User: The target is a flavodoxin-like domain-containing protein from Actinomycetes.

Target sequence: MKSIIVTTSRSPHGNTRRIADAIGRSLDAEIVTPTQTSSSYLDDAELVGFGSGIYYMGFDRRLVEFIAALPEKQGRRAFVFATSGLPEPPFRRYTRTIGRALEHKGFEVVDTFVCRGLDTWGPFGAVGGVNKGHPAADDLTEAREFGRRLAGG

Starting minibinder: MSVVEEFKEAIKNEDYKALDEALEKHGDELNEDLLYDLLDFVKELISKTDSFVVLLSRKNLFAYVLMFYAVRTGADLDEFYDRLDEAVENN

Backbone model:
């Protein structure tokens, strides 16, 4: 199964990239940013992952722009993942909205993963605190488990 | 420009810096009446938005204001989030 993960990061070694790496390990996935790839590059993938950190209560604009520009890709599977330091209730709403956009493009969204407490962003700085030890070993273990489930369980 | 109009303008223009500044200056003046006024404005704005990227940006900036208010006050804003999500899904 050929898998590609499209993700953004404020840093090549940032928390979102570490989660993407953990998910991708079980999938043997190629990990790219929106600027490193295109719709045609994704054409051979059977599973495509989409994920970013959450900024101003939403996915990174670069990822959203990439998804919006995609032509319809019927029969292809996708998954969504997010990392956020913000309170819980809004996350399910973010992944639902992006999931529906991907479904409109023809993807079957098969699963979503949210890792909380990894990145903090916003004008109120560390509202609720920043955990410098994230992603913790448990977060990475859960991400690897998610990747294994996607690989066929 | 009134307090609520600063928030409306920042959201309409997708101006993250202006929104941060409005929250720093006027965040303590927010109340549920103002949030309902903002919600009505954002729902109308979304209904007229053709670009998914712009629509989602505007929706998320209002959600950011809701989060600020919830963190400060402890309020349960599930109704606001539900109505906002419905506006996006019905667009």
């Amino acid at each position: 199964m050929k898998s590609i993960i499209v993700t953004t990061s404020r840093s090549p070694h940032g928390n979102t990239r570490r989660i993407a790496d953990a998910i991708g390990r079980s999938l043997d996935a190629e990990i790219v940013t929106p600027t490193q790839t295109s719709s045609s590059y994704l054409d051979d993938a059977e599973l495509v992952g989409f994920g970013s950190g959450i900024y101003y209560m939403g996915f990174d604009r670069r990822l959203v722009e990439f998804i919006a520009a995609l032509p319809e890709k019927q029969g292809r599977r996708a998954f969504v993942f997010a990392t956020s330091g913000l309170p819980e209730p809004p996350f399910r709403r973010y992944t639902r909205t992006i999931g529906r956009a991907l479904e409109h493009k023809g993807f079957e969204v098969v699963d979503t993963f949210v890792c909380r407490g990894l990145d903090t962003w916003g004008p109120f700085g560390a509202v609720g605190g920043v955990n410098k030890g994230h992603p913790a070993a448990d977060d990475l273990t859960e991400a690897r488990e998610f990747g294994r489930r996607l690989a066929g369980g | 420009m009134s307090v609520v109009e600063e928030f409306k303008e920042a959201i309409k223009n997708e101006d993250y810096k202006a929104l941060d500044e409005a929250l720093e200056k006027h965040g303590d003046e927010l109340n549920e009446d103002l949030l309902y006024d903002l919600l009505d404005f954002v729902k109308e704005l979304i209904s007229k938005t053709d670009s998914f990227v712009v629509l989602l940006s505007r929706k998320n900036l209002f959600a950011y204001v809701l989060m600020f208010y919830a963190v400060r006050t402890g309020a349960d804003l599930d109704e606001f989030y539900d109505r906002l999500d419905e506006a996006v899904e019905n667009n």

Every structure and effect on binding discussed here is computed rather than measured. What does the binder mutant D82Q/E89D do?

Reply: Predicted affinity is essentially unchanged, so the starting design remains the parent. On helix 5, Q82 gives up a salt bridge to target R93, while D89 pairs with target R96 as well as R100. The two effects may offset each other.

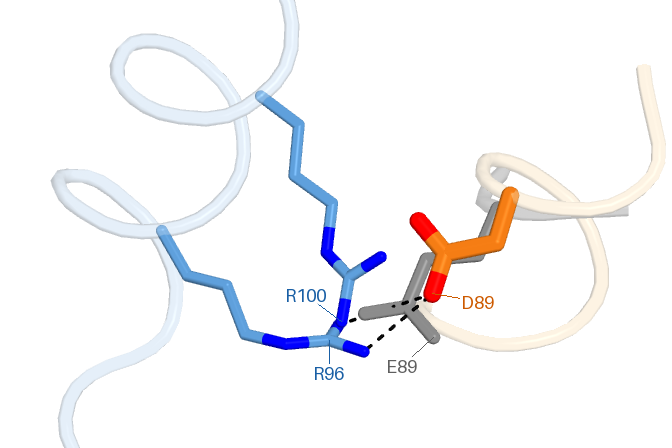
E89D is shown with target R96 and R100, with the old side chain gray, the new one orange and target residues blue. These views use one predicted model apiece and draw its polar contacts as dashes; the discussion ignores those that don't recur across predictions.

User: What about V53D/E89D?

Reply: Predicted affinity is lower. In the parent, V53 on helix 4 rests against target R61, V64 and E65. The mutant cannot be placed reliably, so its contacts are unknown. E89D was tolerated alongside D82Q, which casts suspicion on putting a charge next to the target's nonpolar V64 and acidic E65.

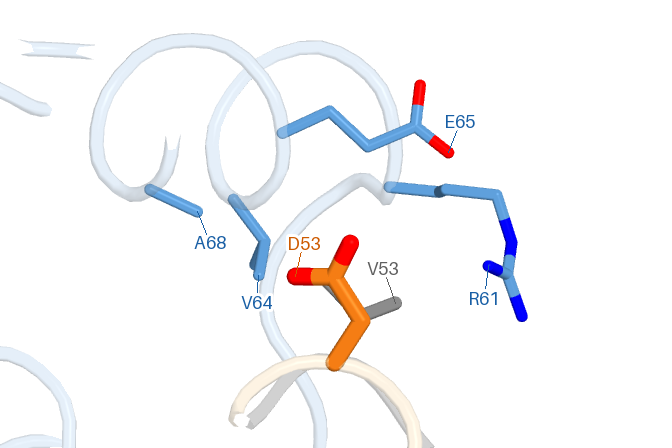
V53D is shown with target R61, V64, E65 and A68.

User: And Y16H/E89F?

Reply: This brings a predicted gain and becomes the parent. H16 on helix 2 lies against target Y56, as the tyrosine did. F89 exchanges a salt bridge with target R100 for packing against R96, T97 and R100, plausibly using the arginines' nonpolar stems. Either mutation could be responsible.

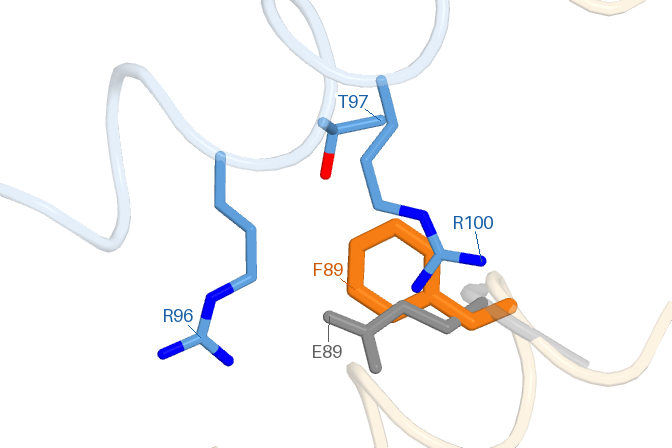
E89F appears beside target R96, T97 and R100.

User: How does D20E/F89E fare?

Reply: It gives a large predicted loss. E20 on helix 2 keeps the hydrogen bond to target Y56, but both it and binder L23 lose touch with target P123. E89 has no lasting contact to replace the phenylalanine's packing. The longer acid at 20 may displace helix 2, though its effect is not isolated.

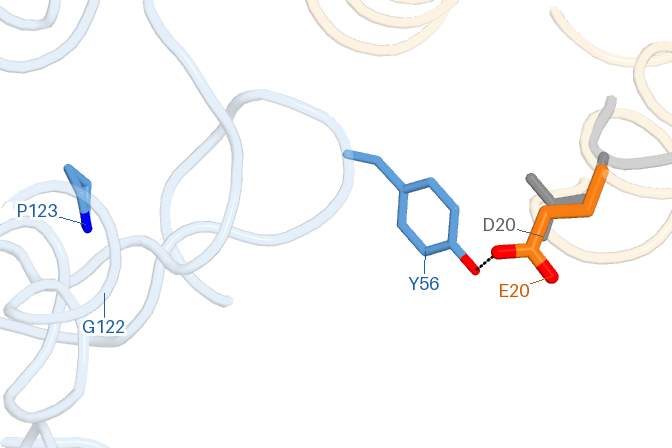
D20E is drawn with target Y56, G122 and P123.

User: What happens with L61F/M67R/Y81E?

Reply: Predicted affinity falls. On helix 4, F61 loses the leucine's contact with target Y56, and R67 keeps target M57 but loses P89. Binder L23 and F68 also come away from target P123. On helix 5, E81 adds a salt bridge to its contact with target R93, and binder H16 reaches target Y55, but these apparently cannot repay the lost packing.

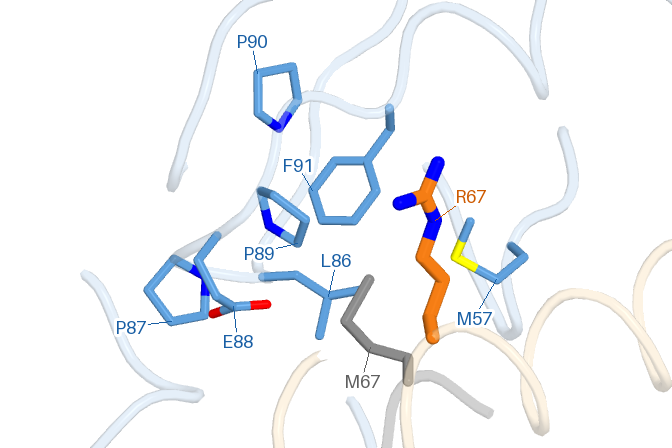
M67R is shown among target M57, L86, P87, E88, P89, P90 and F91.

User: What does L56F/Y64L do?

Reply: Predicted affinity is far lower. Both positions lie on helix 4, where the parent's L56 meets target V64 and T97, and its Y64 meets target Y56 and M57. No dependable arrangement emerges for the mutant. Phenylalanine might crowd the first site, and leucine might underfill the second.

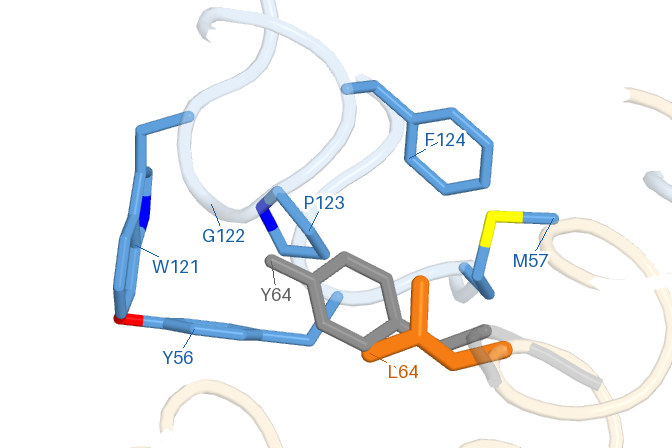
Y64L appears with target Y56, M57, W121, G122, P123 and F124.

User: And E14H/F68V?

Reply: The result is a predicted loss. In a binder loop, H14 forfeits the glutamate's salt bridge to target R61. On helix 4, the smaller V68 still touches target F124 but no longer P123. Binder K59 gains a hydrogen bond to target T97, and helix 5 swaps one salt bridge for another, seemingly without making up the difference.

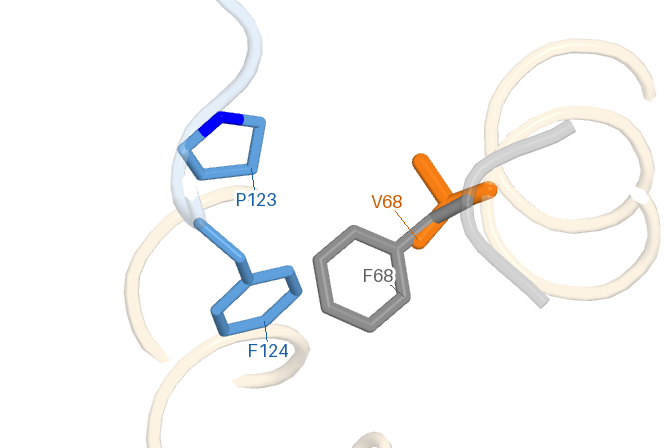
F68V is drawn beside target P123 and F124.

User: How about H16V/D20I?

Reply: Predicted affinity drops sharply. Both helix 2 positions still touch target Y56, and I20 retains target P123, but isoleucine cannot make the aspartate's hydrogen bond to Y56. Binder L61 also loses that tyrosine. This suggests that nonpolar contact alone is insufficient here, although V16 may share the blame.

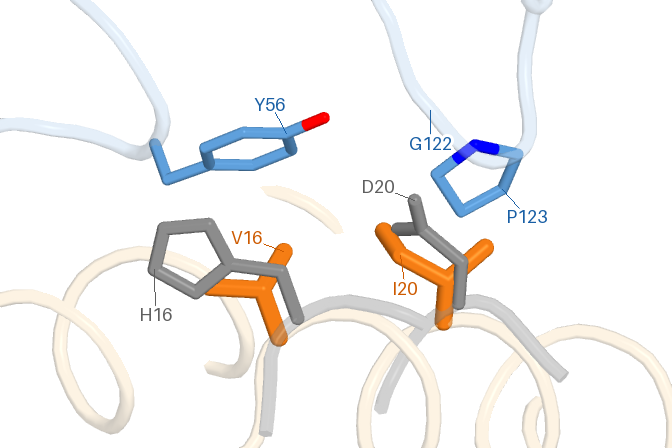
D20I and H16V are shown with target Y56, G122 and P123.

User: What comes of L23P/D82N?

Reply: There is a large predicted loss. The parent's L23 leans on target P123, and its D82 pairs with target R93. The mutant's placement is uncertain, but proline probably disrupts helix 2 because it cannot donate a backbone hydrogen bond. Asparagine also removes the charge that the salt bridge needs.

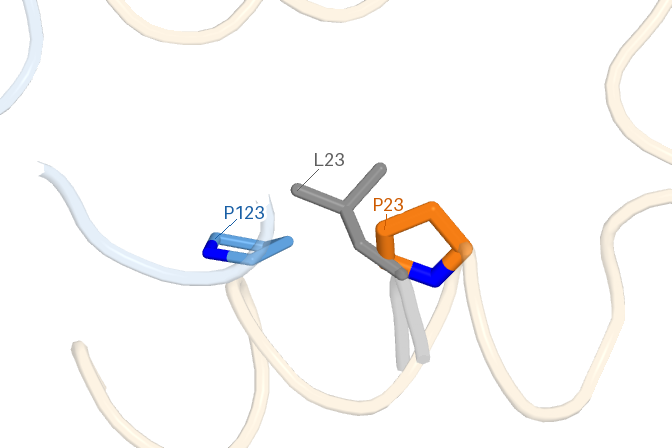
L23P is overlaid on the parent's pose beside target P123.

User: And E14Q/L61S?

Reply: Predicted affinity is much lower. The parent's E14 forms a salt bridge with target R61, and its L61 sits against target Y56. With no trustworthy model of the mutant complex, the explanation rests on chemistry: glutamine lacks the charge and serine lacks the nonpolar bulk, so both contacts probably suffer.

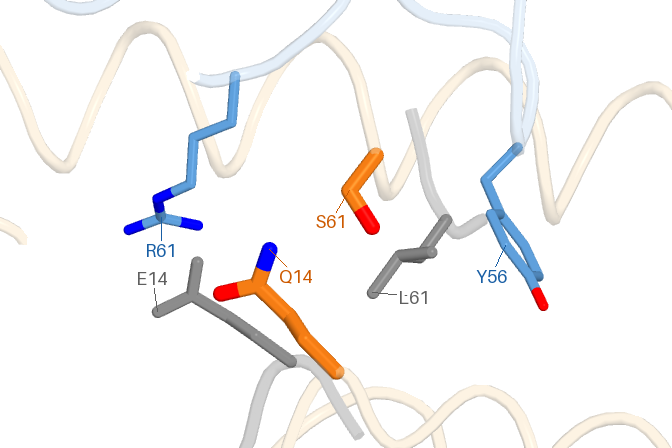
L61S and E14Q are overlaid on the parent's pose with target Y56 and R61.

User: What does F68Y/V71M do?

Reply: Predicted affinity is higher, and this mutant becomes the parent. On helix 4, Y68 keeps target P123 and F124, M71 keeps F124, and both now reach target V127. Binder K59 also gains a hydrogen bond to target T97. The longer side chains seem to cover more of this nonpolar patch, though their contributions cannot be separated.

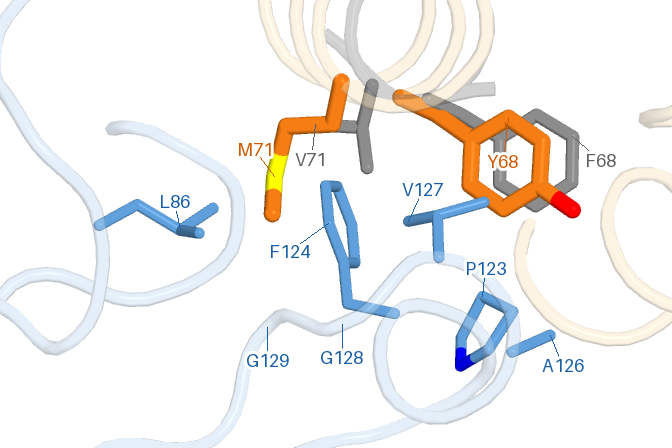
V71M and F68Y appear with target L86, P123, F124, A126, V127, G128 and G129.

User: How does F52S/A63S/F89Q fare?

Reply: It shows a predicted loss. On helix 4, F52 lay against target V64 and A101, whereas S52 only grazes target A68. S63 preserves the contact with target M57, but Q89 loses target T97 and R100. Binder M67 gains target P90, while binder D85 loses its bridge to target R96. Removing two aromatic rings is a plausible cause.

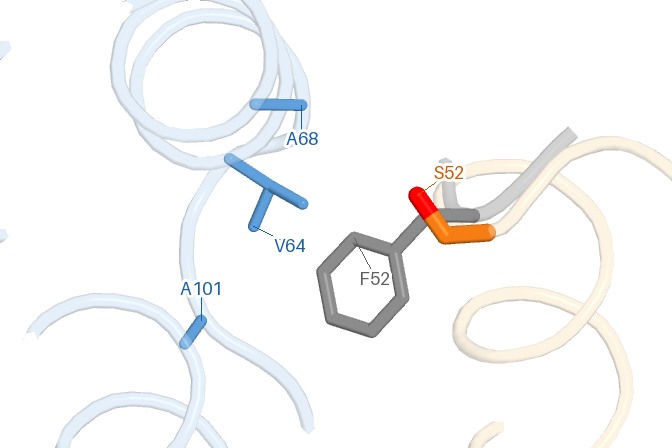
F52S is drawn with target V64, A68 and A101.

User: What about N60Q/M67R/F89L?

Reply: Predicted affinity falls steeply. Q60 on helix 4 keeps target M57 and G58. R67 trades target P89 and F124 for L86 and W121, and L89 holds target R100 but loses T97. Binder E24 and Y68 lose target P123 and V127, respectively. Both mutants carrying M67R fare poorly, hinting that charge suits this largely nonpolar site badly, but neither isolates it.

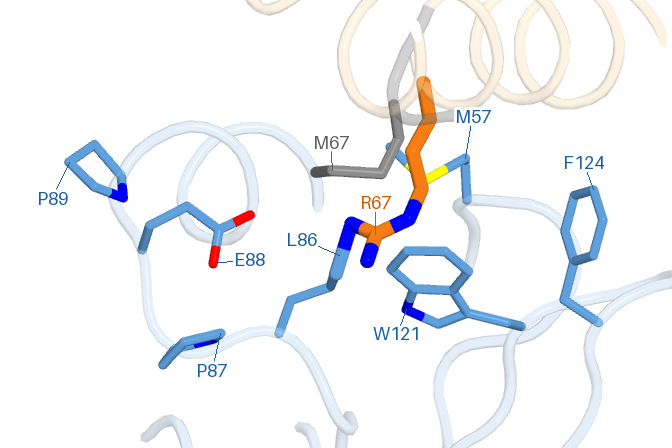
M67R is shown with target M57, L86, P87, E88, P89, W121 and F124.

User: And E24I/A63M?

Reply: Predicted affinity stays about level, and the parent is retained. I24 on helix 2 touches target P123 as the glutamate did. M63 keeps target M57 and extends to R93. There seems to be room for a larger residue, with no evident benefit from the added contact.

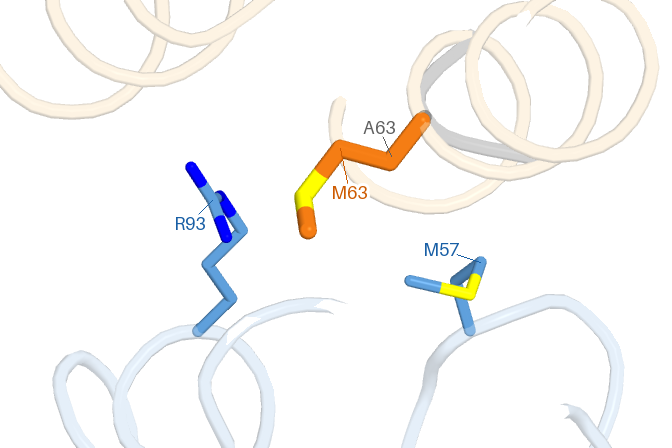
A63M appears beside target M57 and R93.

User: What happens with Y69H/L84V/F89D?

Reply: A predicted gain makes this the new parent. D89 replaces packing against target T97 and R100 with salt bridges to R96 and R100, while binder K59 and D85 lose their bonds to target T97 and R96. Positions 69 on helix 4 and 84 on helix 5 have no persistent target contact before or after. Charge pairing may help, but D89 made the same bridges in D82Q/E89D with no net predicted gain, so indirect effects of H69 or V84 remain possible.

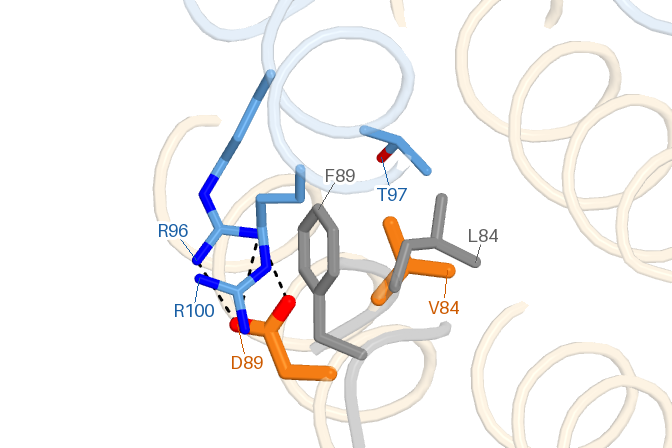
F89D and L84V are drawn with target R96, T97 and R100.

User: And L61M/Y64S?

Reply: The predicted loss is large, so the parent stands. M61 only brushes target Y56, where leucine was packed. S64 forms a hydrogen bond to the backbone of target Y56 but gives up the ring's packing against Y56, M57 and F124. Binder E24 and Y68 also lose target P123, and binder R72 loses target V127. The new bond appears to be a poor substitute for that packing.

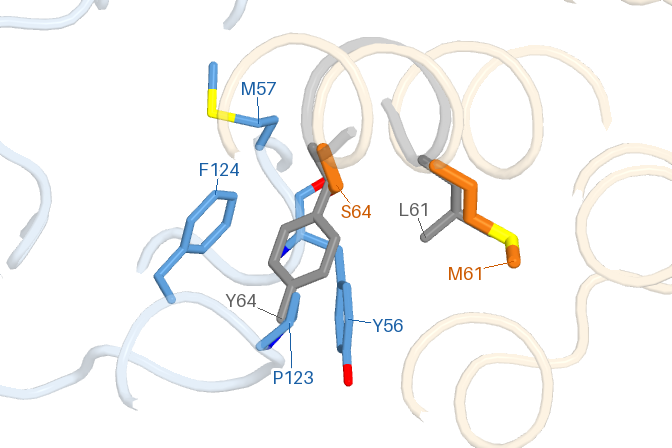
Y64S and L61M are shown with target Y56, M57, P123 and F124.

User: Which design is best overall, and what does this target want from a binder?

Reply: The best carries Y16H/F68Y/Y69H/V71M/L84V/E89D. Its predicted affinity is far higher than the starting design's, and its interface is modelled with confidence.

Final sequence: MSVVEEFKEAIKNEDHKALDEALEKHGDELNEDLLYDLLDFVKELISKTDSFVVLLSRKNLFAYVLMYHAMRTGADLDEFYDRVDEAVDNN

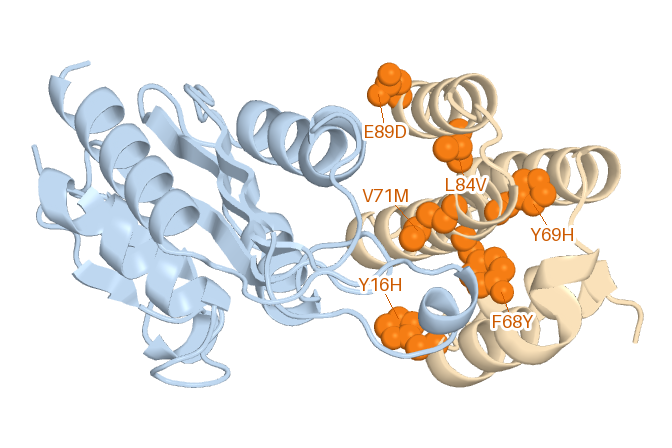
The whole final complex shows the target in pale blue and the binder in pale orange, with side chains that differ from the start as orange spheres.

Because the mutations come in groups, preferences at single positions are inferences. The predictions favor a largely nonpolar face on binder helix 4. F52, V53 and L56 cover the area around target V64, while L61, Y64 and M67 gather around target Y56 and M57. Long side chains at 68 and 71, here tyrosine and methionine, extend that face over target F124 and V127.

Around this core, the predictions favor specific polar partners. On helix 2, D20 hydrogen-bonds to target Y56, flanked by a ring at 16 and by L23, which meets target P123. Acids match the target's arginines: binder E14 with R61, D78 with R93, and D89 with R96 and R100. Phenylalanine at 89 also features in a predicted gain, so packing is an alternative there.

They disfavor shrinking the binder's aromatic residues at 52, 64 and 68, placing charge at 53 or 67, replacing E14, D20 or L61, and putting proline in helix 2.